Designing a minibinder for hypoxanthine phosphoribosyltransferase

The target is hypoxanthine phosphoribosyltransferase.

Target sequence: MENLAKDIDEILITEEELKQKIKELGSQITKDYEGKKLMLVGVLKGAVMFMADLSRCIDLPLSLDFMAVSSYGSSTHSSGIVKIIKDLDISIEGKDVLIVEDIIDSGLTLSYLRKTLLGRKPKSLKICTILDKPERREADVKVDYVGFKIPDKFVVGYGLDFDEKYRNLPFIGVLKPELYS

Starting binder sequence: GLSPEERAADEALIRRVLREELGLTDDEIEQVLDVVRDFLDNPSADIELKYRLRVGDYIVDAFFDEDGDVIAFIYDARTGDLRLRLVIIVAN

Co-folded model of the target and the binder:
Amino acid sequence: MENLAKDIDEILITEEELKQKIKELGSQITKDYEGKKLMLVGVLKGAVMFMADLSRCIDLPLSLDFMAVSSYGSSTHSSGIVKIIKDLDISIEGKDVLIVEDIIDSGLTLSYLRKTLLGRKPKSLKICTILDKPERREADVKVDYVGFKIPDKFVVGYGLDFDEKYRNLPFIGVLKPELYS
Amino acid sequence: GLSPEERAADEALIRRVLREELGLTDDEIEQVLDVVRDFLDNPSADIELKYRLRVGDYIVDAFFDEDGDVIAFIYDARTGDLRLRLVIIVAN
């Protein structure tokens, strides 16, 4: 990681801290979903590492699938359009669905996604994120499982990118400001 | 309610994306916009599916959600794949 670490101003959340938190989240989800039809829905691409690690910490039979979306928004209004790049292959009807995200900041895309999935009649729909950036929040969205609340800093690693780079860092780091300003 | 400026911005966004992503004709785009305009002119708490229409190679399902916002799902008519979801925010 020496080459990638040169671009990192500070490590905000270490690999060990991530592992421990995910273990805790997995244990809580195991308890909460015992006896239910648990399905994880990972939001590509950012949640790929978290989804993989979290699923291996849930001691229940589960199914998993992924979505990839992008959005178009008005610069003057909160209305938007969600383009479905990859939709789910597995039906969520009647299932206990847990959306798995890497980070929630404004919550707008997540709010739109939640509305879309509720229309498909899951038995329940909850949200899990490894990172929460509440200072950036614009949408009123409830997050049911939160790994870490972080300050308003530009973070990369563990699936989070800048310009499609740094996703493969095993930790969450703050990118040096000169690289994105 | 939406101001005239907000409404014009939403229609411009919808028109651009429908043309660019789905290749709809101007007449087809106007069919979708007419549905959206009907919702905006006739607010309701009823969340049942209000419209299902064929527009070119696509199926459009439109309704109010529980927040009073206008939702339109646009599916590929041949495969049933969801291609776009429109959200028009009406409530403040």

All structures and outcomes here are computed, and none was measured in an experiment.

Round 1. Would Leu13Phe/Asp69Ser/Leu82Lys be a predicted gain or loss for binding? Result: A loss. In the starting binder, helix residue Leu13 rests against target Tyr72, Gly73 and Ile81, strand residue Asp69 forms a salt bridge with target Lys115, and loop residue Leu82 touches target Ile84. The variant has no reliable pose, so the cause is unclear, though serine lacks the charge for that bridge.

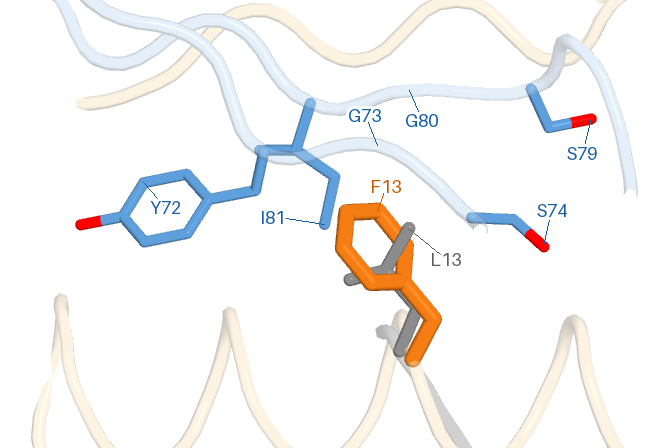
Leu13Phe on the earlier pose, with the old side chain gray, the new one orange, and target residues including Tyr72 and Ile81 blue. Throughout, dashed lines are the polar contacts of just the one model drawn; the discussion ignores those that don't recur across predictions.

Round 2. If we introduce Leu13Phe/Leu84Ile/Leu86His, should we expect improvement? Result: No, expect a decline. Binder Leu84, in a loop, and Leu86, in the fourth strand, both join Leu13 against target Ile81. Polar histidine may suit this greasy patch poorly, but the variant cannot be placed with confidence and no mutation is isolated.

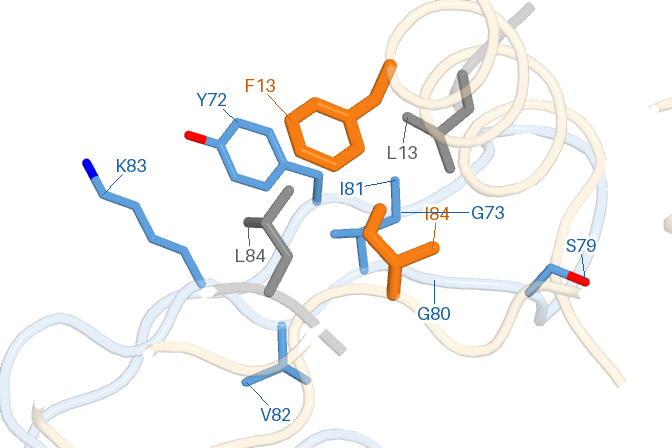
Leu13Phe and Leu84Ile on the earlier pose, near target Tyr72, Ile81 and Lys83.

Round 3. How does Ala9Gln/Asp67Asn/Ile89Met change predicted affinity? Result: It probably lowers it. Binder Ala9 only grazes the target, Asp67 pairs with target Lys115, and Ile89 lies against target Ser78. Asparagine gives up the negative charge, which may matter, though the new pose is too uncertain to tell.

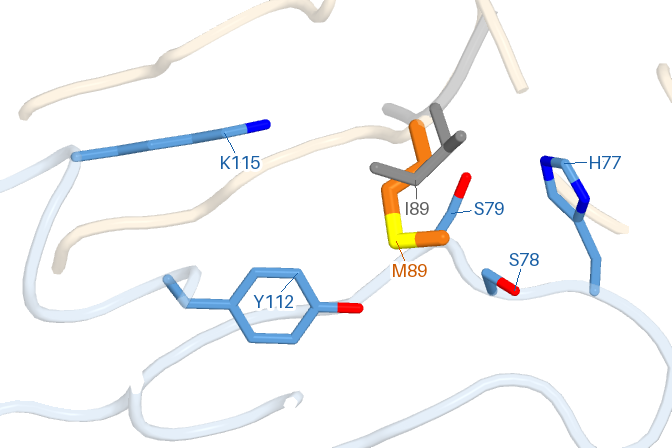
Ile89Met on the earlier pose, with target Ser78, Tyr112 and Lys115.

Round 4. Is Glu21Phe/Asp69Gln/Val87Thr predicted to hurt binding? Result: Yes, binding suffers in the model. Glu21, on the binder's first helix, hydrogen-bonds to target Tyr72 and forms a salt bridge with target Lys83, while binder Val87 pairs backbones with target Gly80. No dependable pose emerges, possibly because acids facing the target's lysines are removed.

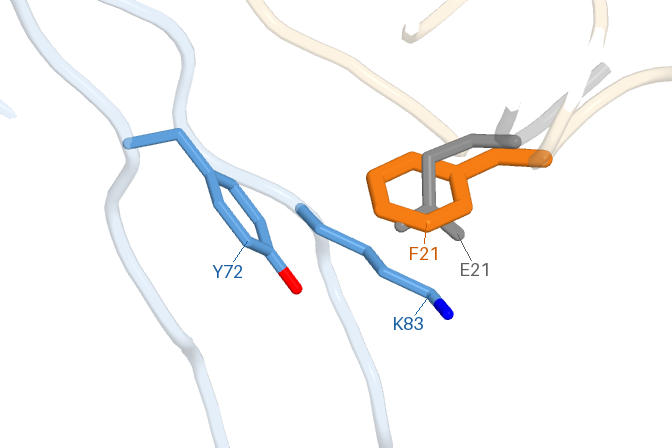
Glu21Phe beside target Tyr72 and Lys83.

Round 5. Suppose someone swaps in Arg83Gln. Is that a predicted upgrade for binding? Result: Yes, an upgrade. This binder loop position makes a backbone hydrogen bond to target Ile84 with either side chain, and binder Leu2 loses contact with target His77. The contacts do not explain the gain. This becomes the best design so far.

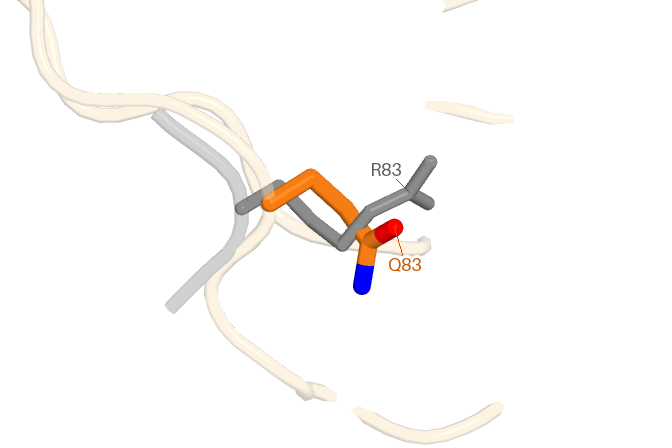
Arg83Gln, with no target residue near enough to draw.

Round 6. Is Glu6Arg/Asp10Thr/Glu21Asp expected to enhance or reduce affinity? Result: Expected to reduce it sharply. Along the binder's first helix, Glu6 touches target His77, and Asp10 hydrogen-bonds to target Ser74, His77 and Ser79. These bonds may be disrupted, and a shorter acid at binder position 21 may miss target Lys83, but there is no trustworthy pose to check.

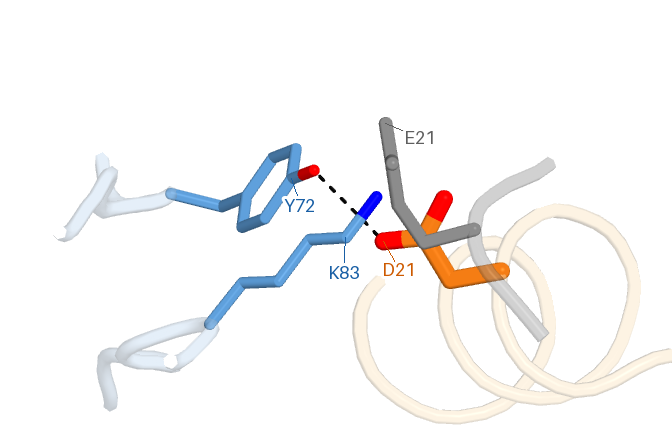
Glu21Asp beside target Tyr72 and Lys83.

Round 7. Would Leu13Phe alone be a predicted gain or loss for binding? Result: A large loss. Binder Leu13 fits against target Tyr72, Gly73, Ser74 and Ile81, whereas the phenylalanine variant finds no convincing pose. The larger ring may be hard to accommodate in this version of the binder.

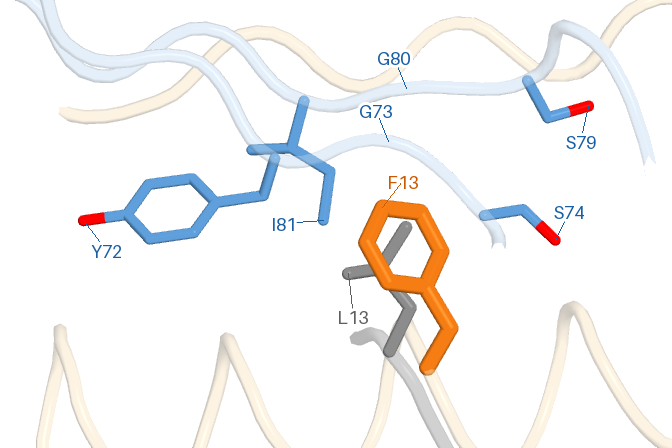
Leu13Phe among target Tyr72, Gly73, Ser74 and Ile81.

Round 8. If we introduce Leu13Phe/Arg85Leu/Ala91Ser, should we expect improvement? Result: Yes, improvement is expected. Binder Phe13 keeps leucine's contacts and reaches target Gly80. In the fourth strand, Leu85 trades arginine's hydrogen bond to target Thr116 for packing against target Val82 and Thr116, and removes a positive charge near target Lys115. Binder Ser91 makes no lasting contact, while Ile71, Phe73 and Val87 settle onto the target's helix. Since Leu13Phe alone does badly, one or both companions apparently change its effect. All three are carried forward.

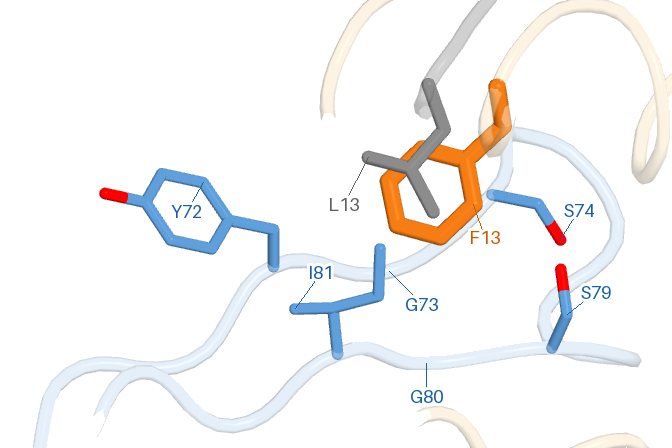
Leu13Phe with target Tyr72, Gly73, Gly80 and Ile81.

Round 9. How does Gln83Pro change predicted affinity? Result: It probably raises it greatly. Proline has no backbone NH to donate, and this binder position loses its bond to target Ile84. The pose shifts, and the fourth strand pairs two residues further along: binder Leu85 with target Ile84, Val87 with target Val82, and Ile89 with target Gly80. Binder Glu48 gains a salt bridge with target Lys121, and Phe63 meets target Gly119, although Ile71 and Leu82 lose contacts. Proline seems to help by discouraging the old alignment, and it is kept.

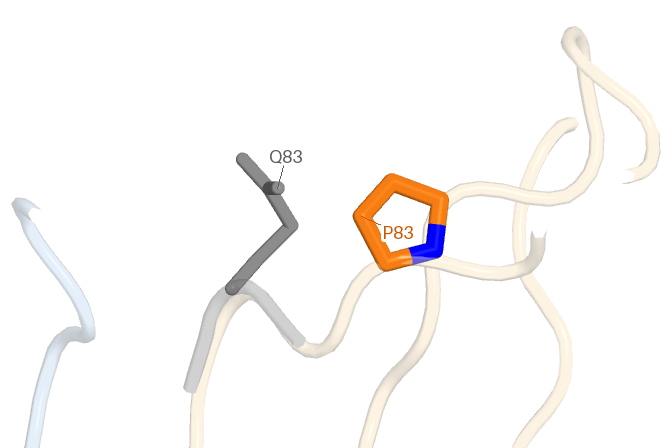
Gln83Pro, with the old binder laid onto the new pose and no target residue near enough to draw.

Round 10. Is Leu2Phe predicted to hurt binding? Result: No, it is essentially neutral in the model. Leu2, near the binder's N-terminus, only brushes target Ser78, and phenylalanine makes no stable contact. Extra bulk apparently has nothing to grip, and leucine stays.

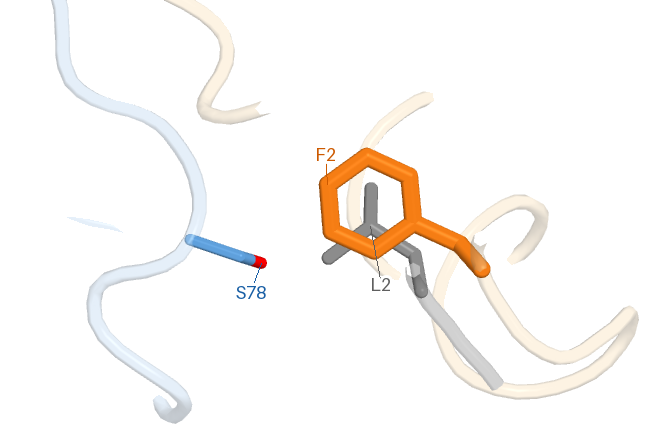
Leu2Phe near target Ser78.

Round 11. Suppose someone swaps in Phe63Ser. Is that a predicted upgrade for binding? Result: No, more of a wash. The binder's second strand loses its contact with target Gly119, while binder Ile71 regains target Lys115. The ring seems dispensable or compensated for, and the best design so far stands.

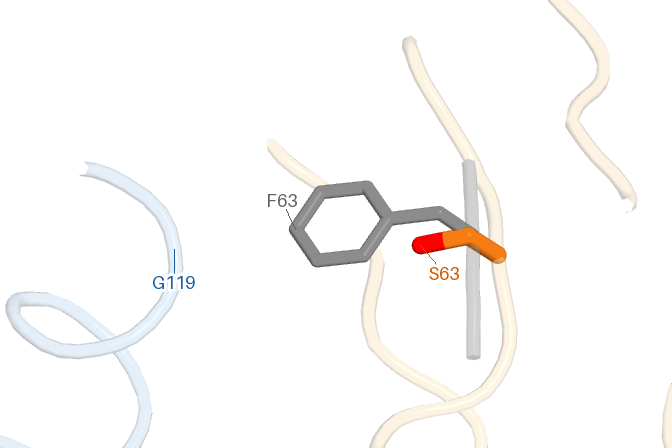
Phe63Ser near target Gly119.

Round 12. Is Phe13Leu expected to enhance or reduce affinity? Result: Expected to do neither. Leucine still touches target Tyr72 and Ile81 but gives up the ring's wider contacts, and binder Asp10 and Ser91 lose hydrogen bonds to target Ser78. The ring thus appears unnecessary at this stage, though Phe13 stays.

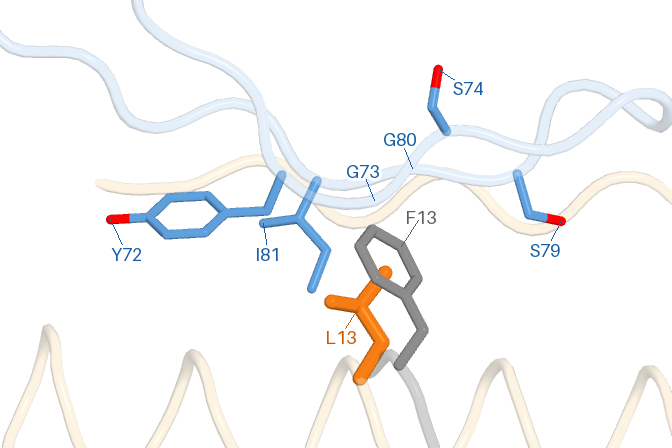
Phe13Leu with target Tyr72, Gly73, Gly80 and Ile81.

Round 13. Would Leu2Ala/Glu48Thr/Ile89Asp be a predicted gain or loss for binding? Result: A large loss. Binder Ala2 makes no lasting contact, and Thr48 loses the salt bridge to target Lys121. Binder Ile89 packs against target Tyr112 and Lys115, but Asp89 lies by target Ser78 instead. Binder Pro83 replaces Leu85 opposite target Ile84, suggesting that the strand slips back. A charge in a hydrophobic slot could cause this, though no mutation is isolated.

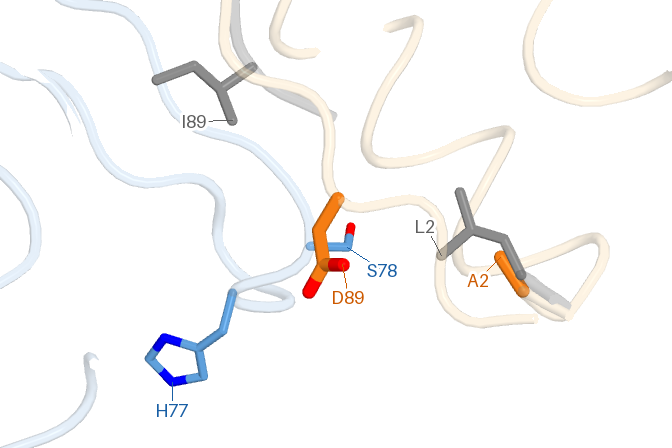
Ile89Asp and Leu2Ala near target His77 and Ser78, with the old binder laid onto the new pose.

Round 14. If we introduce Phe13Gln, should we expect improvement? Result: No, expect no meaningful change. Like leucine, glutamine touches target Tyr72 and Ile81. Binder Asp10 loses contacts with target Ser78 and Ser79, while binder Ser91 gains hydrogen bonds to them, perhaps compensating. Even a polar side chain is tolerated here, but it is not adopted.

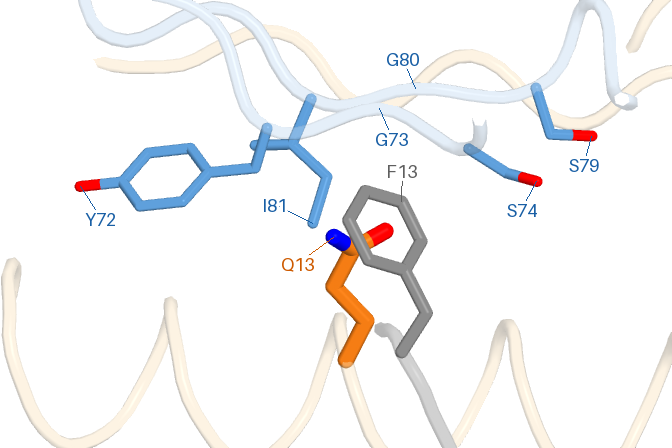
Phe13Gln with target Tyr72, Gly73, Gly80 and Ile81.

Round 15. How does Phe13His/Glu21Pro/Val90Gln change predicted affinity? Result: It probably lowers it greatly, and no credible pose remains. Binder Phe13 covers target Tyr72 and Ile81, and Val90 touches target Ser79. Proline cannot make binder Glu21's side-chain bonds to target Tyr72 and Lys83, and it may distort the helix, but the cause remains uncertain.

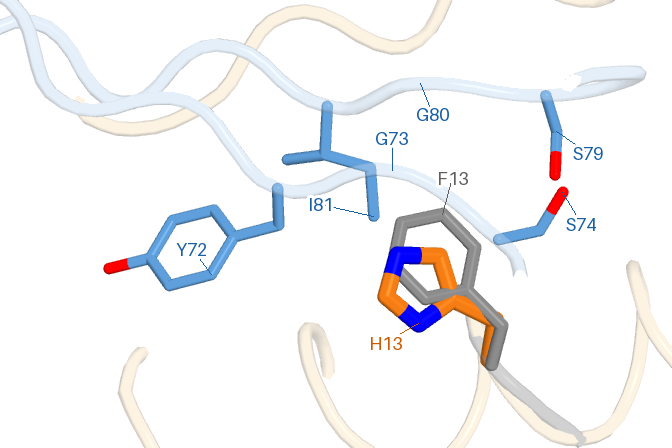
Phe13His on the earlier pose, with target Tyr72, Gly73 and Ile81.

The best design overall comes from round 9 and carries Leu13Phe/Arg83Pro/Arg85Leu/Ala91Ser. Its interface is modelled with confidence, and it is predicted to bind far better than the starting binder.

Final sequence: GLSPEERAADEAFIRRVLREELGLTDDEIEQVLDVVRDFLDNPSADIELKYRLRVGDYIVDAFFDEDGDVIAFIYDARTGDLPLLLVIIVSN

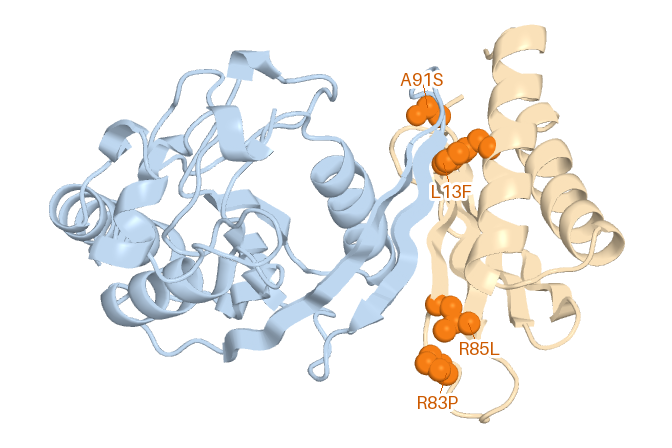
The final complex, with the target pale blue, the binder pale orange, and side chains that differ from the start as orange spheres.

The predictions favor a binder strand that pairs with the target's backbone from Ser78 to Ile84, apparently steered into line by proline at binder position 83. They favor hydrophobic side chains along it, with binder Val87 and Ile89 facing target Thr116 and Tyr112, and binder Leu86 and Ile88 covering target Ile81. On the binder's helix, Val17 and position 13 cover target Tyr72 and Ile81. Phenylalanine, leucine and glutamine fare alike at 13 in the final design, while binder positions 2 and 63 also tolerate the changes tried.

Around this core, the favored design uses acids: binder Asp10 for the target's serine-rich loop, Glu21 for target Tyr72 and Lys83, Asp65, Asp67 and Asp69 for target Lys115, and Glu48 for target Lys121. The predictions argue against removing these acids or putting a charge at binder position 89, although those changes appear only in combinations. They also caution against enlarging binder residue 13 without regard to the rest of the interface.